# Designing a helical minibinder against thiamine diphosphokinase

The target, a thiamine diphosphokinase from the Parcubacteria group, offers a site where hydrophobic and aromatic side chains lie among lysines, an arginine and exposed backbone. A binder must cover the nonpolar parts without leaving polar groups stranded. Everything said here about structure and binding comes from computed predictions, not from measurement.

Target sequence: MSNTKQTILIGTGNVIIDQFLSIYKEDSSLVAVDGGANHLKKLDIIPDKIIGDLDSLENKEYWKENTEIIEISDQNSTDLEKALENTQSKLYLAFGFEGERFDHTLQILHVLSKYLKKNIIFFAGTDIIFRLPKRWSIELPIYTRISLYPLHKTNILASEGLKWPVDELEMQQGHLIGISNKTVNSTVSIEQKKPNLVCVTHAKFYAKIMQTLL

Starting binder sequence: QSDVFLSEEQEEAAEELFEELLDKFLDALFFQNPAEVFALYKSQLDQYRAQGIFTEEQYQEFLRALEETYAFYQ

Computed backbone of the complex, before any changes:
């Protein structure tokens, strides 16, 4: 039972390689999701394991000789779901789950809605995407981009530090969302009735965000 | 002192320009020496000021934002 502080997931989608390499450390817990291992092969990196139905995995014999492969052929769940259900971590940093296909991006929202007990930060180009806890507070520079997107209906009980305050709003898809907000104070806080908000901000803040989720 | 006077549309465009600059600054901080990146992007901000793109109030706020972001990663 691994209880590492974080687990890095890498999928088949787009990865900014230099960004990934700036975050990955040799002692990191690293799990490739199906064809996500193809990125790692090009980098000469061996993950701790490969999980998925393996439909998009290249070099299968190489991987069989070098790491654990957990093949799950169930068609009722995505490979990302399989990876989350077959790993145990306080925090996930997920690369390669957006990009070429828009339906992969929708999977991010699905996963953030489904796995309420897991903290997952998705890297998507210049951005990170993660779900806010019920009470969230963070120190950020002013003019930091913050977008708020409700996965489900939620009431915002309090907010501080945003140019467009969201306190006392009811946010819901199809009615009210809070994209393209920004910080105006160094202290930002949001309290929700239920933890239904997704936050999007610049990926460089990932380490600070991690601290607020642990 | 000569201040720059902008329309509301020009002020909005100036803010968008700074937001793009700040995103690029943050991207560069992944890979490059923070002091060198700050000097480069501060120089860019100063050039925009000299070109009359910002009001003085905007420039001061944008500079503070850039400095706070830099300090965040010292």
């Amino acid at each position: 039972m691994s209880n590492t502080k974080q687990t890095i997931l890498i999928g088949t989608g787009n990865v900014i390689i230099d960004q990934f390499l700036s975050i990955y450390k040799e002692d990191s817990s690293l799990v490739a999701v199906d064809g996500g291992a193809n990125h790692l092969k090009k980098l000469d990196i061996i993950p701790d394991k490969i999980i998925g139905d393996l439909d998009s995995l290249e070099n299968k014999e190489y991987w069989k000789e070098n790491t654990e492969i957990i093949e799950i052929s169930d068609q009722n769940s995505t490979d990302l779901e399989k990876a989350l259900e077959n790993t145990q971590s306080k925090l996930y940093l997920a690369f390669g789950f957006e990009g070429e296909r828009f339906d992969h991006t929708l999977q991010i929202l699905h996963v953030l809605s489904k796995y309420l007990k897991k903290n997952i930060i998705f890297f998507a180009g210049t951005d990170i995407i993660f779900r806010l806890p019920k009470r969230w507070s963070i120190e950020l520079p002013i003019y930091t981009r913050i977008s708020l997107y409700p996965l489900h209906k939620t009431n915002i009980l309090a907010s501080e530090g945003l140019k467009w305050p969201v306190d006392e709003l009811e946010m819901q898809q199809g009615h009210l969302i809070g994209i393209s907000n920004k910080t105006v104070n160094s202290t930002v806080s949001i309290e929700q009735k239920k933890p239904n908000l997704v936050c999007v901000t610049h990926a460089k803040f990932y380490a600070k965000i991690m601290q607020t989720l642990l | 002192q000569s201040d720059v006077f902008l329309s509301e549309e020009q002020e909005e465009a100036a803010e968008e320009l700074f937001e793009e600059l700040l995103d690029k600054f943050l991207d560069a901080l992944f890979f490059q020496n923070p002091a060198e990146v700050f000097a480069l992007y501060k120089s860019q901000l100063d050039q925009y000021r000299a070109q009359g793109i910002f009001t003085e109030e905007q420039y001061q706020e944008f500079l503070r934002a850039l400095e706070e972001t830099y300090a965040f990663y010292q």

The 74-residue binder meets the target with helices 1 and 3. Each trial makes one or more substitutions in the working design, the best binder so far, and is compared with it. Substitutions always refer to the binder.

## The center of helix 1 and the face of helix 3

Trial 1 makes L26E, replacing a helix 1 leucine that rests against target H202, K204 and F205. Predicted affinity is much lower, and no reliable binding pose emerges. The likely cost is stripping water from a carboxylate in a largely nonpolar spot, which the nearby lysine apparently cannot repay.

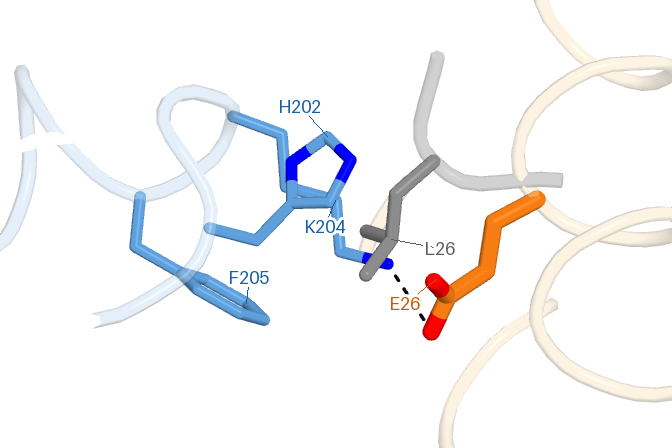
L26E beside target H202, K204 and F205, with the old side chain in gray, the new one in orange and target residues in blue. Here and below, any dashes link polar atoms that lie close in one sampled model; only those that persist from model to model count as bonds in the text.

In trial 2, R64D reverses the charge of a helix 3 residue lying against target I142. Predicted affinity is about the same, so the starting design stays. The aspartate only grazes I142, suggesting that the arginine's contact is worth little.

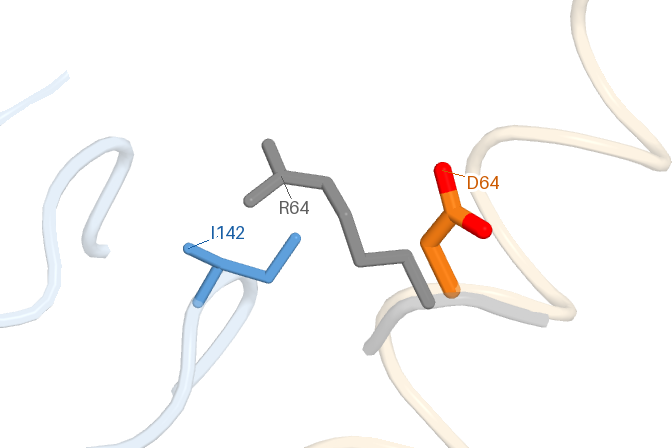
R64D beside target I142.

Trial 3 combines E15Q, L26V and A65F. In helix 1, E15 hydrogen-bonds to target Y143 and pairs with K182, while L26 covers the target's H202, K204 and F205. In helix 3, A65 lies against target I142 and Y143. The variant has much lower predicted affinity and cannot be placed with confidence. A shortened side chain at 26 or crowding at 65 could be responsible, but the substitutions cannot be separated.

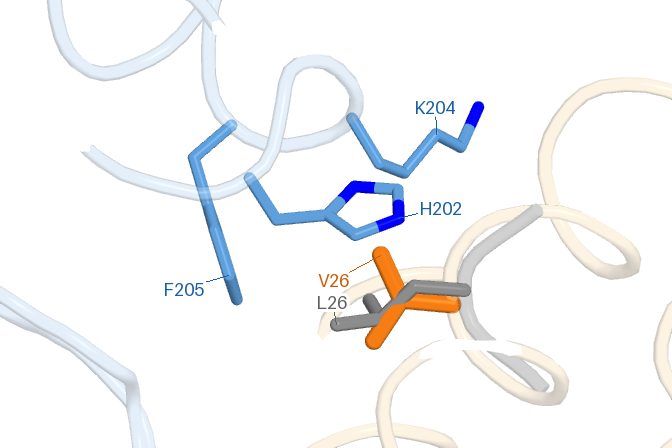
L26V near target H202, K204 and F205, with the variant superimposed on the working design's pose.

Trial 4, F72W, enlarges a helix 3 ring that contacts target P141, F205 and K208. Predicted affinity is lower. The tryptophan keeps those partners, reaches target L140 and hydrogen-bonds to the backbone of E139, but binder L29 loses target K204 and binder Y73 loses F205. The larger ring may make its new contacts at the expense of the surrounding fit.

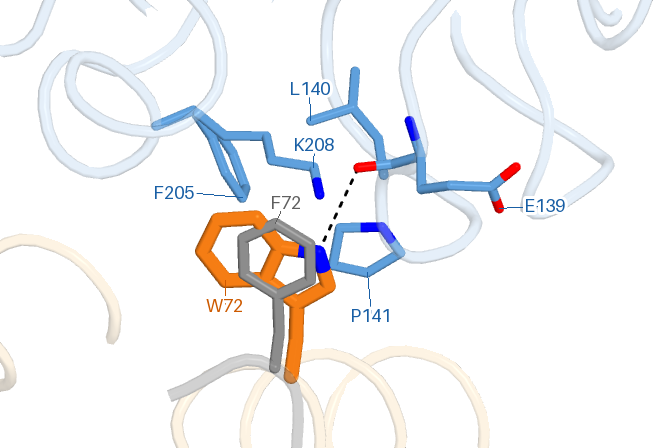
F72W among target E139, L140, P141, F205 and K208.

Trial 5 brings together L26K, A65G and F72Y, at positions that respectively cover the target's H202, K204 and F205; I142 and Y143; and P141, F205 and K208. Again predicted affinity is much lower, with no trustworthy pose. A lysine beside target K204 is a plausible culprit, as is a helix-weakening glycine, though neither is tested alone.

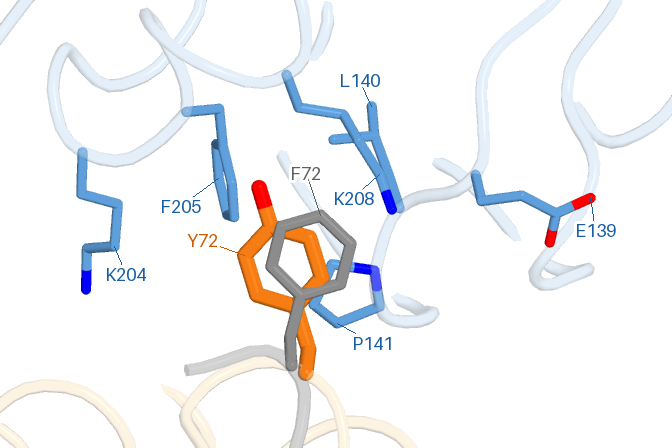
F72Y with target E139, L140, P141, K204, F205 and K208.

## The aromatic residues near the ends of helices 1 and 3

Trial 6 makes F30W in helix 1, where the phenylalanine sits among the target's Q19, I23, A203, K204 and Y206. Predicted affinity is higher, and W30 enters the working design. The tryptophan touches the same residues, so it presumably fills this space more completely. Elsewhere, binder Y73 gains a hydrogen bond to the backbone of target F205, while binder L29 loses its contact with K204.

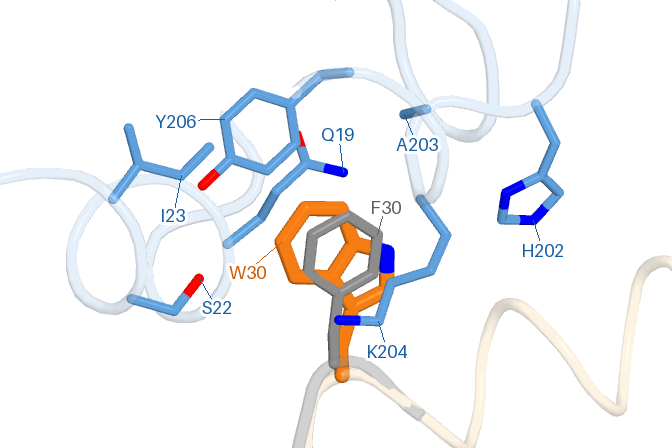
F30W among target Q19, S22, I23, H202, A203, K204 and Y206.

Trial 7 introduces F31L, E61D and F72R. Beforehand, F31 in helix 1 lies against target D18 and Q19, E61 in helix 3 against target Y143, and F72 against target L140, P141, F205 and K208. The combination gives much lower predicted affinity. L31 keeps only target D18, and D61 merely brushes target I142. R72 forms a salt bridge with target E139 but gives up the ring's packing and comes close to the like-charged K208. Contacts also shift elsewhere, with binder L22 leaving target Y143. The arginine looks like a poor trade, but the blame may be shared.

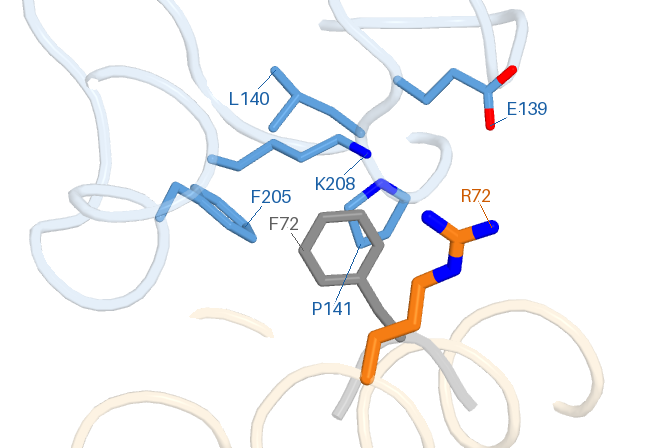
F72R with target E139, L140, P141, F205 and K208.

## Around target Y143 and K182

In trial 8, E15D shortens a glutamate that now forms salt bridges with target K163 and K182. Predicted affinity shows no real change, and the substitution is not kept. The aspartate hydrogen-bonds to target Y143 instead, and binder Y73 loses its bond to the backbone of F205. The salt bridges are probably exposed to water and contribute little.

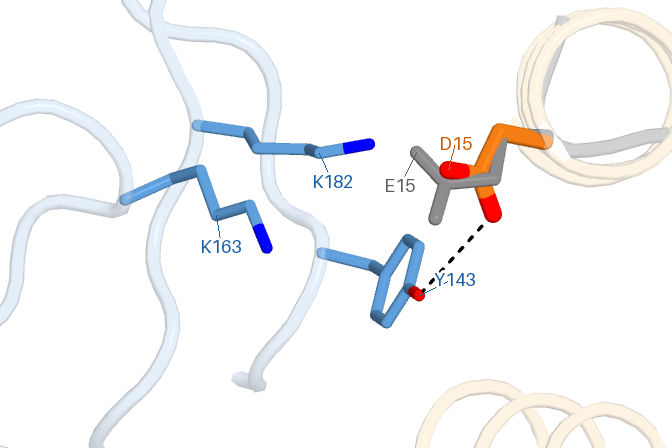
E15D near target Y143, K163 and K182.

Trial 9 combines E19Q, E57K and E61Y. Binder E19, in helix 1, pairs with target K182; E57, in helix 3, has no lasting contact; and E61 lies against target Y143. Together they give higher predicted affinity, and all three are carried forward. Binder Q19 now rests on target Y143, Y61 covers both I142 and Y143, and K57 stays clear of the target. Binder E15 trades its salt bridge with K182 for a backbone hydrogen bond to Y143. Better burial of the target's isoleucine and tyrosine is a reasonable explanation, although no single substitution can be credited.

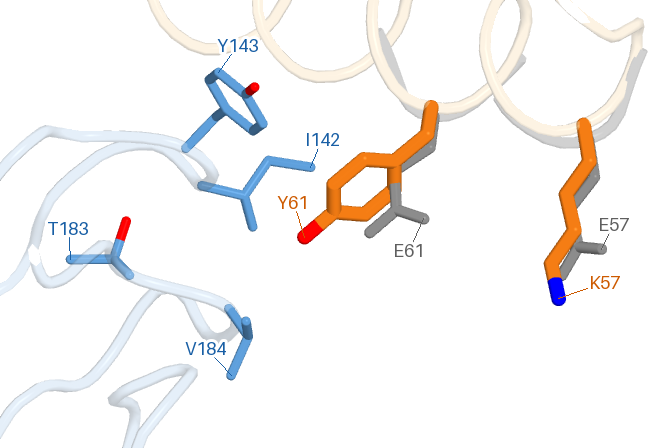
E61Y and E57K with target I142, Y143, T183 and V184.

## Along the target segment from H202 to F205

Trial 10, L26Y, puts an aromatic ring where leucine contacts target H202, K204 and F205. Predicted affinity is much lower. The tyrosine keeps H202 and F205 but not K204. Binder D23 loses its salt bridge with target R145, and binder Y73 loses both its packing against F205 and its bond to the K204 backbone. The ring seems too bulky, displacing neighbors on both helices.

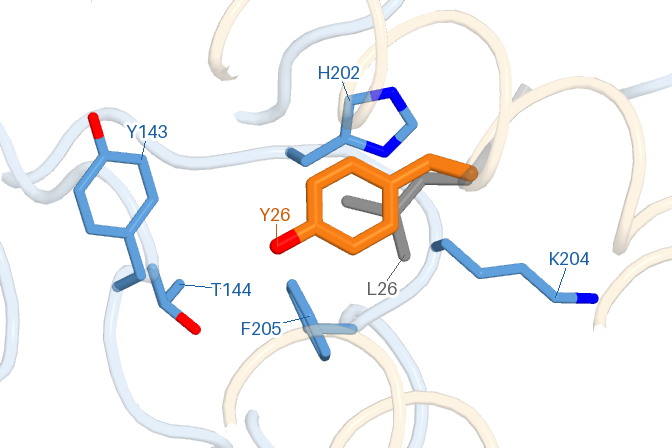
L26Y with target Y143, T144, H202, K204 and F205.

Trial 11 repeats L26E in the current working design, where the leucine still touches target H202, K204 and F205. The result is once more a much lower predicted affinity, without a dependable pose. The substitutions adopted elsewhere do not appear to offset a charge here.

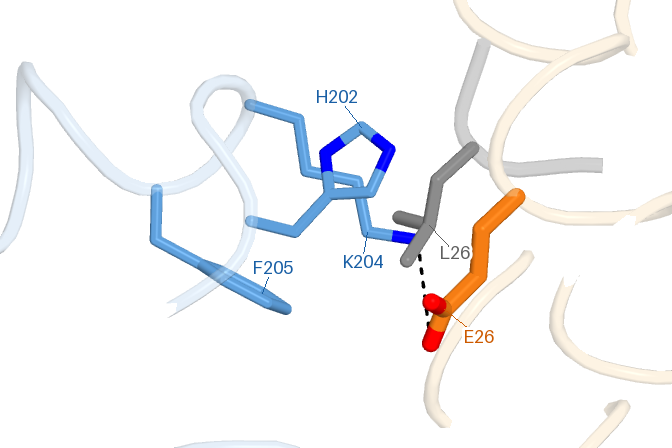
L26E beside target H202, K204 and F205.

Trial 12 makes D27E, lengthening a helix 1 aspartate that touches target T126 and hydrogen-bonds to H202. Here predicted affinity is lower. The glutamate keeps T126 but loses the hydrogen bond, probably because the extra methylene carries the carboxylate out of position.

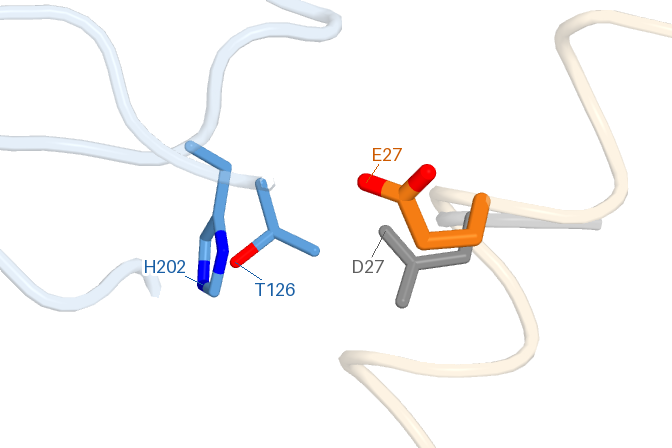
D27E with target T126 and H202.

In trial 13, Y73F removes the hydroxyl from a helix 3 tyrosine that lies against target K204 and F205 and hydrogen-bonds to the backbone of both. Predicted affinity is higher, so F73 joins the working design. The ring keeps its packing without the hydrogen bonds, and binder E15 regains its salt bridge with target K182. Perhaps those bonds never repaid the cost of desolvating the hydroxyl; the contacts alone do not settle it.

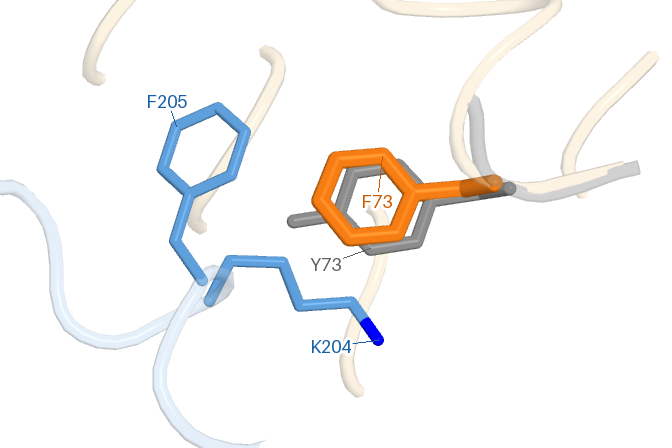
Y73F against target K204 and F205.

Trial 14, L26A, trims the leucine spanning target H202, K204 and F205 to a methyl group. This leaves predicted affinity lower. Alanine reaches only H202, and binder E15 again loses K182. An underfilled space is the likely cause, which together with the charged and bulky variants suggests that both size and nonpolar character matter here.

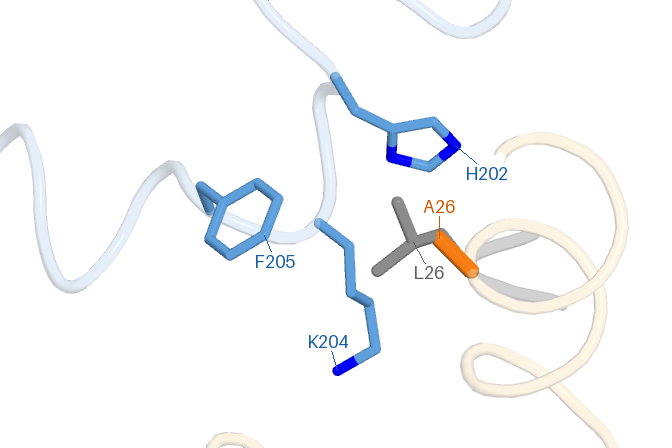
L26A with target H202, K204 and F205.

## The edges of the interface

Trial 15 combines E15D, F31T and A35D. E15 packs against and hydrogen-bonds to target Y143 and pairs with K182, F31 touches target D18 and Q19, and A35, in helix 2, has no persistent contact. Predicted affinity is essentially unchanged, and none of the substitutions is kept. D15 retains only the hydrogen bonds to Y143, T31 touches only target D18, and D35 stays clear of the target. Binder W30 adds a backbone hydrogen bond to target S22. These positions appear tolerant, though gains and losses could be cancelling.

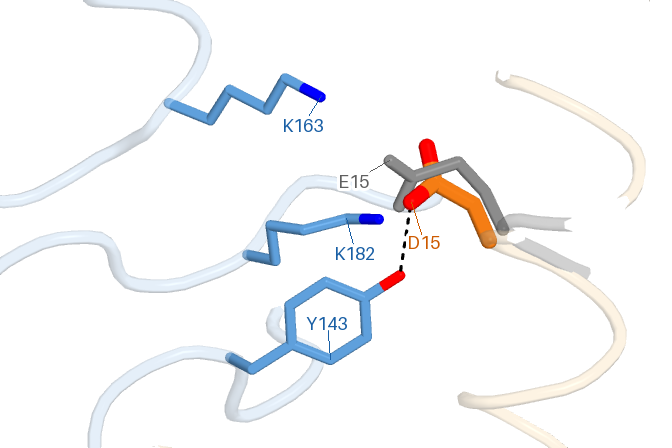
E15D near target Y143, K163 and K182.

## What the target asks of a binder

The best design comes from trial 13 and carries E19Q, F30W, E57K, E61Y and Y73F. Its predicted affinity is much higher than the starting design's, and its interface is modelled with confidence.

Final binder sequence: QSDVFLSEEQEEAAEELFQELLDKFLDALWFQNPAEVFALYKSQLDQYRAQGIFTEKQYQYFLRALEETYAFFQ

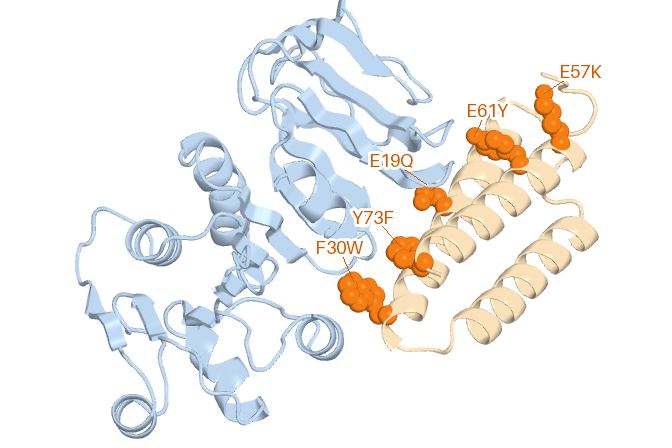
The whole final complex, with the target in pale blue, the binder in pale orange and side chains that differ from the start as orange spheres.

The predictions favor a closely fitted nonpolar core over target H202 to Y206. That means leucine at binder position 26, tryptophan at 30, and phenylalanine at 72 and 73. At 27 they favor aspartate, whose length appears to suit a hydrogen bond to target H202.

A second patch, target P141 to Y143, is covered by binder F18, L22, Y61, F62, A65, E68 and T69. Tyrosine at 61 is favored, but only as tested alongside E19Q and E57K. Binder positions 15 and 64 look permissive, as probably do 31 and 35.

The predictions argue against a charge, a bulky ring or a very small side chain at 26, a larger ring at 72, and a longer acid at 27. They also caution against giving up close packing for an extra hydrogen bond or salt bridge.